Mutating an antibody Fv against a ribosomal subunit interface protein

The target was a ribosomal subunit interface protein from Echinimonadaceae, or possibly one domain of it.

Target sequence: MNIEITCKTMPVTPSIREHISYAFSKLERLDVQLINPRVVIEKDGNDIMVEARILTPGNEIFAKANHENFQTATNRLVDKLKQQVIRHRGKQTTARTQAA

Starting Fv: VH: EVKLEESGGGLVQPGGSMKLSCAASGFSVSDQSMDWVRQSPEKGLEWVAEIDEENGKIAIHYAESVKGRFTVSRDDSKSSVYLQMNSLRAEDTGIYYCSGHSLFYWGQGTLVTVSA VL: QVVLTQSPGIMSASPGEKVTITCSASSSVKSMYWFQQKPGTSPKLWIYSTSYLVSGVPARFRGSGSGTSYSLTISRMEAEDAATYYCQQDSINSVTFGGGTKLEIK

In silico complex, binder last:
């Protein structure tokens, strides 16, 4: 999964990119097409804010999370995206069943 | 640096119980998915259980082969994850690994032998 | 449950040889993960999301595939590559590993 990563307040290090890339790879198991993932990272006081926008067929998924620890903020972000992907997948499944 | 250390393995009779511990350092156990995976010559690597946090709530999942017999728990103040194993069977024999961050980090493993 | 079948179960390769290890899934999966394990040690994540090398993994390693067919390739075998390699997939409520491929150096 190719992910566009932007950091407004610091360089995107290889370690940051690997952590995000690996964490987002776990969304692939959900069997929903995820298009053009974009992640923005910035410092927010003592916290790190991470946010993501992902296109899905017929929808856009958006989430953000804050935490003083970058790994924690990213893991929480991915959890929120996961729940939206599951919810979106449920809507698509219901539509297919009704149409059949 | 991230470290995971399993302990509590040993010899146990069929039908017995055993509790494994996983001490974590370098991260908070509440901030990552924590998994138990076991390995035996006969079955290879086999995922056992996951404890994670979803929307501020603990979420736990088990492999079908251990469901109802094994319980995962977490103690954030001790930076530890536990695997309580009850009604042990010969097929539960193996090396038990604690793993973090969705199978990215692994401990050294602890051996569990279930034998009469 | 998705069953992963690795081939071959065991193989030997001389230094400099190209090595290909395959992993076949019983049903389509979105991506594949690979672990390296040496005797007396725990598995190490080696390749994630089919084709991405974990930091520190030599560039001679490559992962590829889609659907039910995946492979790990070493372009030029080195002695340090002798190990057992496992493929792994996860799907909702299903995490499974392949049976392993033991790679030996000649």
């Amino acid at each position: 999964m190719n992910i566009e990563i932007t950091c407004k307040t610091m360089p995107v290090t290889p370690s940051i990119r690997e952590h995000i890339s690996y964490a987002f790879s776990k969304l692939e198991r959900l069997d929903v097409q995820l298009i053009n993932p974009r992640v923005v990272i910035e410092k927010d006081g003592n916290d790190i804010m991470v946010e993501a926008r992902i296109l899905t067929p017929g929808n856009e998924i958006f989430a953000k999370a804050n935490h003083e620890n970058f790994q924690t903020a990213t893991n929480r972000l991915v959890d929120k995206l996961k729940q939206q992907v599951i919810r979106h997948r449920g809507k698509q499944t219901t539509a297919r069943t009704q149409a059949a | 640096e991230v470290k995971l250390e399993e302990s509590g393995g040993g010899l146990v009779q069929p039908g017995g119980s055993m509790k494994l511990s996983c001490a974590a350092s370098g991260f908070s156990v509440s901030d990552q998915s924590m998994d138990w995976v076991r390995q035996s010559p006969e079955k290879g690597l086999e995922w056992v259980a996951e404890i994670d946090e979803e929307n501020g709530k603990i979420a736990i999942h088990y492999a079908e082969s251990v469901k109802g017999r094994f319980t995962v728990s977490r103690d954030d103040s001790k930076s530890s994850v536990y695997l309580q194993m009850n009604s042990l069977r010969a097929e539960d024999t193996g090396i038990y690994y604690c793993s973090g961050h969705s199978l990215f980090y692994w401990g050294q493993g602890t051996l569990v032998t279930v034998s009469a | 449950q998705v069953v992963l079948t690795q081939s071959p179960g065991i193989m030997s390769a001389s230094p400099g040889e190209k090595v290909t290890i395959t992993c076949s899934a019983s049903s389509s999966v979105k991506s594949m993960y690979w672990f390296q394990q040496k005797p007396g040690t725990s598995p190490k994540l080696w390749i994630y999301s089919t084709s991405y090398l974990v930091s520190g993994v030599p560039a001679r390693f490559r992962g590829s595939g889609s659907g039910t067919s995946y492979s790990l390739t070493i372009s030029r075998m080195e002695a340090e590559d002798a190990a057992t390699y496992y493929c792994q997939q996860d799907s909702i409520n299903s995490v499974t590993f392949g049976g392993g491929t033991k790679l030996e150096i000649k």

Residues are numbered sequentially along each chain, not by an antibody scheme. All structures were modeled, so every effect on binding is a prediction, not a measurement.

The starting design lay across a mostly helical surface. Target Y22 was surrounded by VH H101, S102 and F104 and by VL Y33, L45 and Y48. Nearby, VL D90 formed a salt bridge with target K26, while VL S31 and S49 hydrogen-bonded to target E28. CDR-H1 and CDR-H2 reached a separate stretch of the target, from T72 to Q83.

1. VL K30→D reversed the charge of a CDR-L1 lysine that lay against target E28 and formed a salt bridge with target D31. The mutant scored below the starting design and was dropped. The aspartate sat close to target D31, probably turning attraction into repulsion.

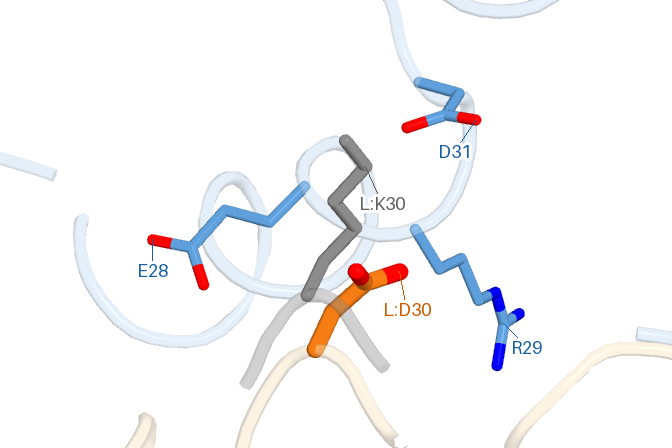
VL K30→D near target E28, R29 and D31, with the old side chain gray, the new one orange and target residues blue. Here and below, any dashes link polar atoms that lie close in one sampled model; the discussion ignores those that don't recur across predictions.

2. VL S91→Y enlarged a CDR-L3 serine that only grazed target R29. Predicted affinity was about the same, so the starting design stayed. The tyrosine rested against target R29 and D31 and hydrogen-bonded to the latter, but VL I92 lost contact with target L30. Gains and losses may have canceled.

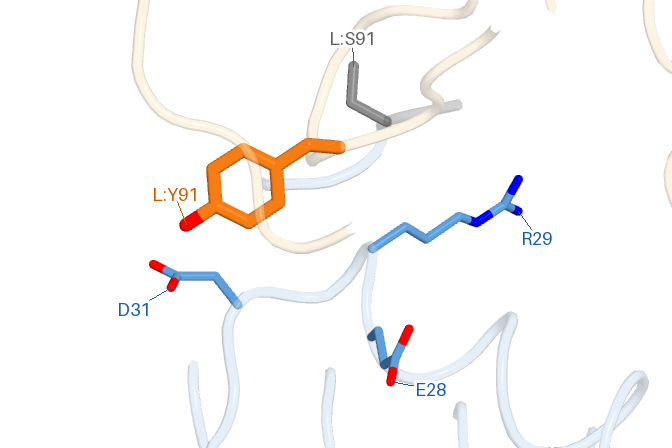
VL S91→Y with target E28, R29 and D31.

3. VL K30→N + VL Y52→F replaced the lysine paired with target D31 and a CDR-L2 tyrosine that hydrogen-bonded to target N2 and the M1 backbone. The pair was predicted to improve binding and became the best design so far. The asparagine hydrogen-bonded to target D31 and the E28 backbone, while the phenylalanine leaned on target M1. Either mutation, or both, could have supplied the gain.

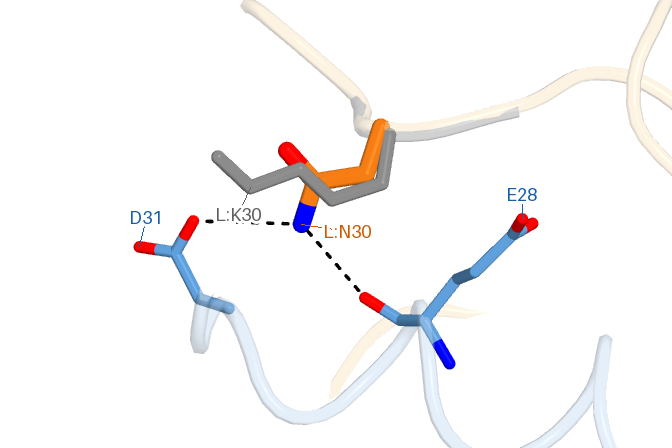
VL K30→N with target E28 and D31.

4. VH E53→I changed a CDR-H2 glutamate in marginal contact with target D79. This mutant scored above the best design so far and was carried forward. The isoleucine also made little contact, but the VH G56 backbone gained a hydrogen bond to target D79. Removing a negative charge near that aspartate may have outweighed the losses, which included a salt bridge between VH E54 and target K82.

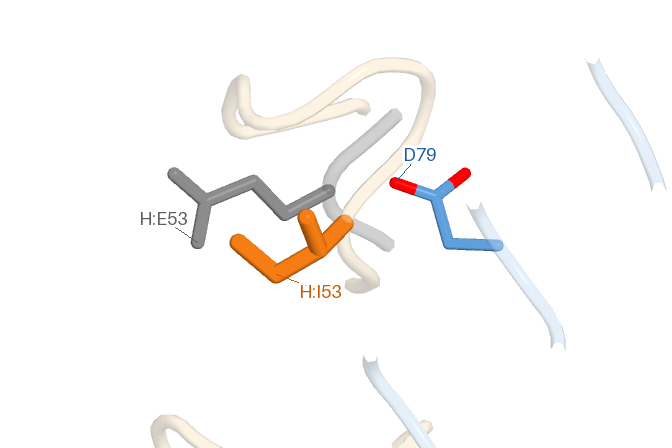
VH E53→I beside target D79.

5. VL S31→H put a ring in place of a CDR-L1 serine hydrogen-bonded to target E28. Predicted affinity was much lower, and serine stayed. Histidine still bonded to target E28, but hydrogen bonds from VH D31 to target T72 and from VH H101 to target H19 disappeared. The extra bulk may have shifted how the whole Fv sat.

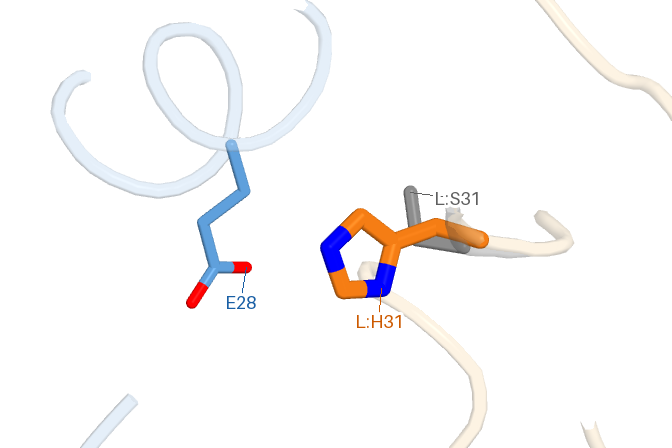
VL S31→H beside target E28.

6. VH S102→G removed the side chain of a CDR-H3 serine that touched target Y22 and K26 and bonded to Y22 through its own backbone. The mutation was predicted to be very harmful and was discarded. The complex could not be modeled reliably, so no contacts explain the result, though glycine may have left the loop too flexible.

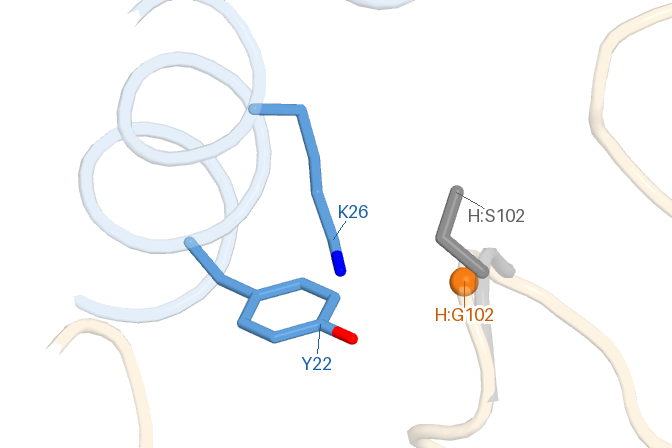
VH S102→G laid onto the earlier design's pose, with target Y22 and K26.

7. VH E54→D + VL D90→S shortened a CDR-H2 glutamate that brushed target D79 and removed the CDR-L3 charge paired with target K26. The mutant scored far below the best design so far and was dropped. It sat in a different pose, with VH D54 forming a salt bridge to target K82 but also lying near the like-charged D79. VL S90 made a backbone hydrogen bond to target R29. Losing the bridge to target K26 was a plausible cause, but was not tested alone.

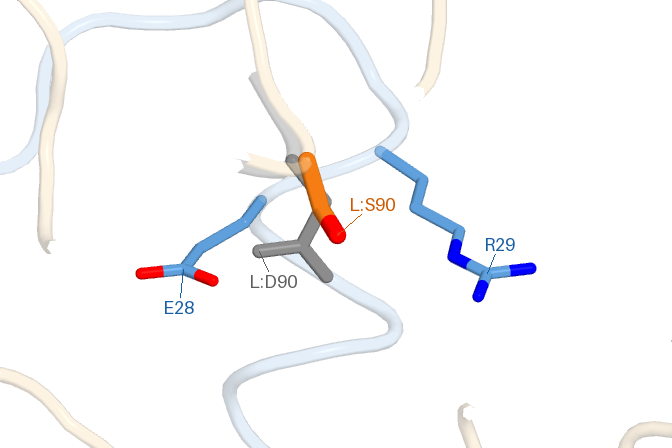
VL D90→S with target E28 and R29, the old binder laid onto the new pose.

8. VH N55→D + VH F104→W altered a CDR-H2 asparagine that contacted target D79 and Q83, and a CDR-H3 ring resting on target E18 and Y22. Together they were predicted to impair binding severely, and neither was kept. No dependable placement emerged. Added negative charge near target D79 or an oversized ring could have been responsible.

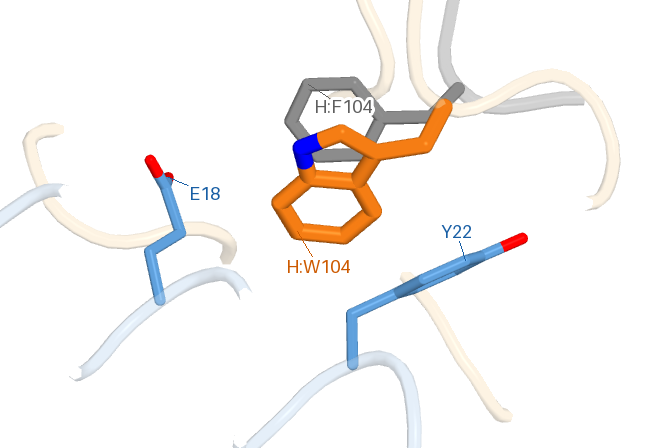
VH F104→W with target E18 and Y22.

9. VL V54→I + VL I92→K changed residues in CDR-L2 and CDR-L3 that skimmed target E18 and R29, respectively. Predicted affinity was lower, so both were rejected. VL I54 settled against target E18, but the lysine found no lasting partner, and VH hydrogen bonds to target T72 and D79 were lost. Those distant losses may explain the decline, whichever mutation caused them.

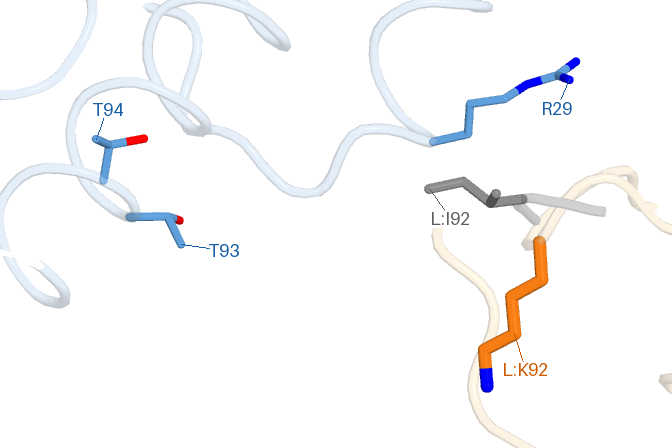
VL I92→K with target R29, T93 and T94.

10. VH F104→Y added a hydroxyl to the ring lying against target E18 and Y22. It was predicted to be helpful and joined the best design so far. Tyrosine preserved that packing and hydrogen-bonded to target E18, which also gained a bond from VL S55. The likely benefit was a donor for the carboxylate with little change in ring shape.

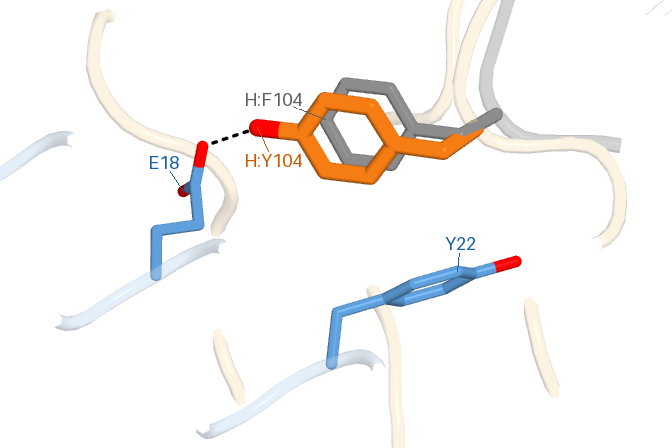
VH F104→Y with target E18 and Y22.

11. VL N30→L exchanged the asparagine bonded to the target E28 backbone for a nonpolar residue of similar size. The mutant scored far below the best design so far, and asparagine stayed. Leucine touched target E28 and D31, but its side chain could not hydrogen-bond. Covering acidic groups without offering a polar partner was probably costly.

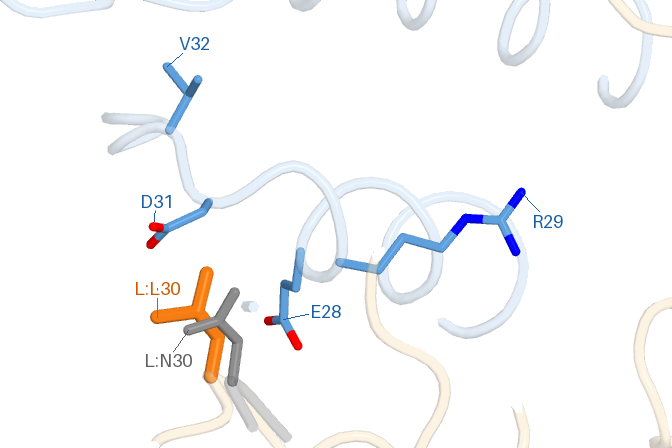
VL N30→L with target E28, R29, D31 and V32.

12. VL Y33→D replaced a CDR-L1 tyrosine that lay against target Y22 and K26 and hydrogen-bonded to target S25. The change was predicted to be harmless but brought no clear gain and was not kept. Aspartate formed a salt bridge with target K26, which apparently compensated for the tyrosine's lost contacts.

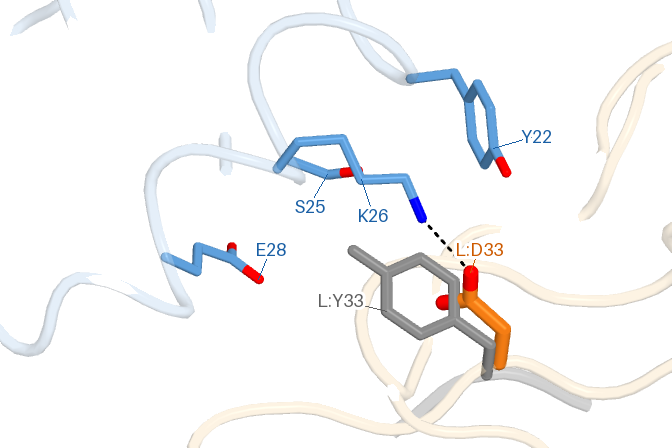
VL Y33→D with target Y22, S25, K26 and E28.

13. VH D31→L changed a CDR-H1 aspartate that by then formed a salt bridge with target R76, besides contacting target T72 and N75. Predicted affinity was far lower, and the mutant was discarded. Leucine retained contact with target T72 and the backbone bond to target N75, but no longer engaged the arginine. This suggested that the charge pairing mattered.

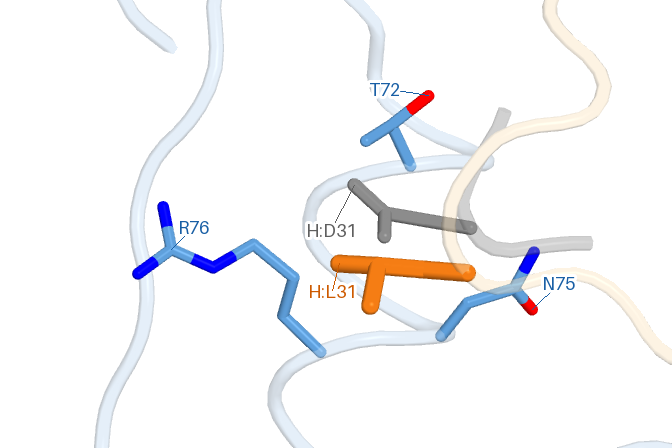
VH D31→L with target T72, N75 and R76.

14. VH Y104→H substituted a smaller ring for the tyrosine that bonded to target E18 and rested on target Y22. This was predicted to impair binding greatly, so tyrosine remained. The mutant's position on the target was uncertain. Histidine may have been too small and polar to pack as phenylalanine and tyrosine had.

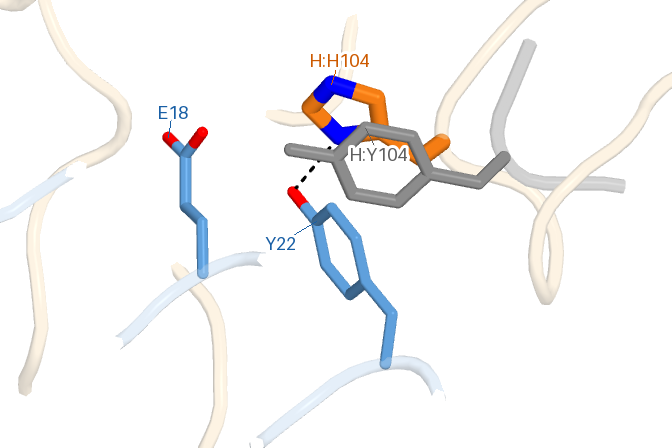
VH Y104→H with target E18 and Y22.

15. VH H101→F replaced a CDR-H3 histidine that hydrogen-bonded to target H19 and touched target Y22 and A23. The mutant scored above the best design so far and took its place. Phenylalanine gave up the hydrogen bond but kept those neighbors and reached target Q71 and T74, while VH F27 also met target Q71. A larger, nonpolar ring seemed to fill the space between the helices better.

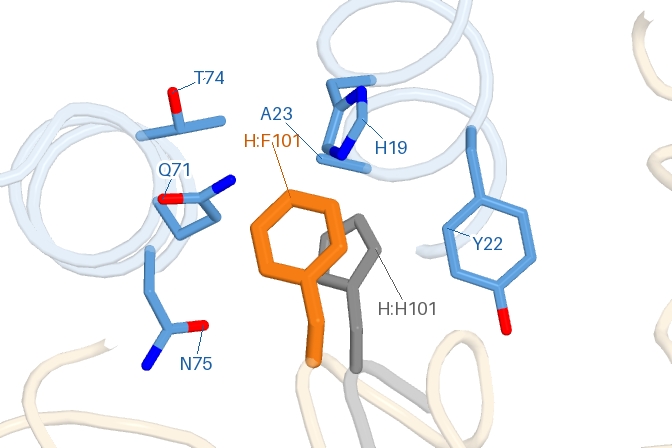
VH H101→F with target H19, Y22, A23, Q71, T74 and N75.

16. VL N30→S + VL F52→Y shortened the residue bonded to the target E28 backbone and restored the hydroxyl on the ring beside target M1. Predicted affinity was essentially unchanged, and the pair was not adopted. Serine maintained the asparagine's contacts, and tyrosine bonded to the target M1 backbone. A small, neutral hydrogen-bond donor appeared sufficient at VL 30, although opposing effects could not be excluded.

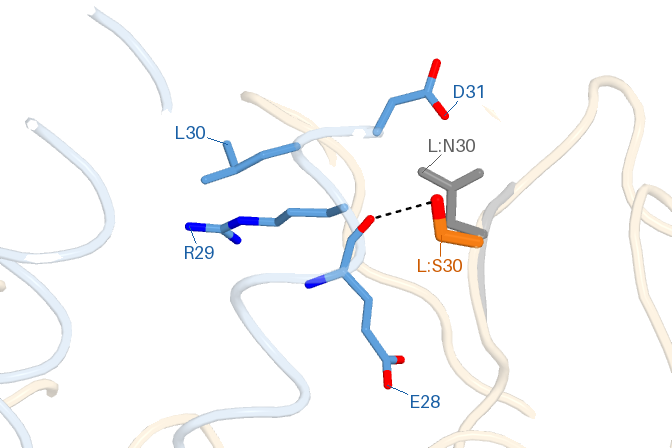
VL N30→S with target E28, R29, L30 and D31.

17. VH D52→S + VH F101→L changed a CDR-H2 aspartate hydrogen-bonded to target N75 and the ring spanning the helices. The combination was predicted to be harmful and was dropped. Serine made no consistent contact, and leucine reached only target Q71. Both side chains may have been too short, but their effects were not separated.

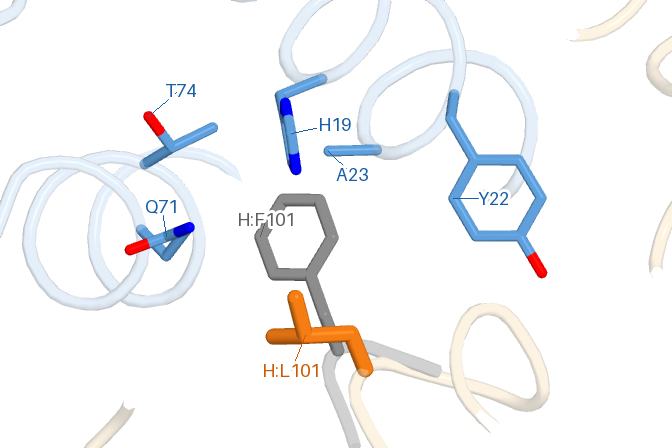
VH F101→L with target H19, Y22, A23, Q71 and T74.

The best design overall was mutant 15, carrying VH E53→I + VH H101→F + VH F104→Y + VL K30→N + VL Y52→F. Its predicted affinity was far higher than that of the starting design, and its interface was modeled with confidence.

Final Fv: VH: EVKLEESGGGLVQPGGSMKLSCAASGFSVSDQSMDWVRQSPEKGLEWVAEIDIENGKIAIHYAESVKGRFTVSRDDSKSSVYLQMNSLRAEDTGIYYCSGFSLYYWGQGTLVTVSA VL: QVVLTQSPGIMSASPGEKVTITCSASSSVNSMYWFQQKPGTSPKLWIYSTSFLVSGVPARFRGSGSGTSYSLTISRMEAEDAATYYCQQDSINSVTFGGGTKLEIK

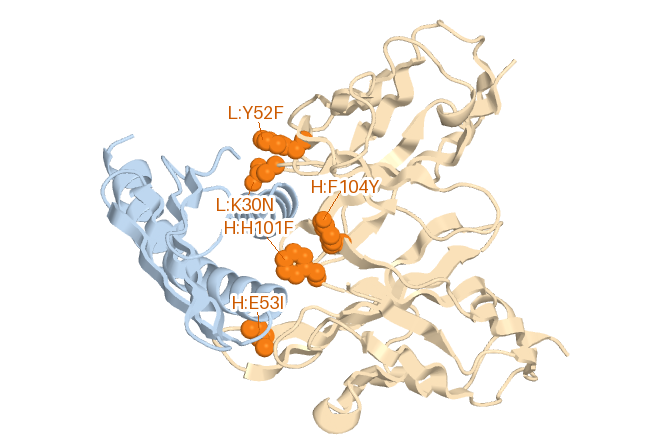
The final complex, with the target pale blue, the binder pale orange and side chains that differ from the start as orange spheres.

For this target, the predictions favored an aromatic CDR-H3 around target Y22. Phenylalanine at VH 101 spanned the helices, tyrosine at VH 104 combined packing with a hydrogen bond to target E18, and serine at VH 102 was much preferred to glycine.

Around that center, they favored side chains suited to the local charge: aspartate at VH 31 opposite target R76, uncharged isoleucine at VH 53 near target D79 and, less certainly, aspartate at VL 90 opposite target K26. The acidic patch at target E28 and D31 suited small, neutral, polar residues, namely asparagine or probably serine at VL 30 and serine at VL 31. VL 33, VL 91 and apparently VL 52 allowed some variation.

The predictions argued against aspartate or leucine at VL 30, histidine at VL 31 or VH 104, and leucine at VH 31. Tryptophan at VH 104 and leucine at VH 101 also looked unfavorable, although each was tried only alongside another mutation.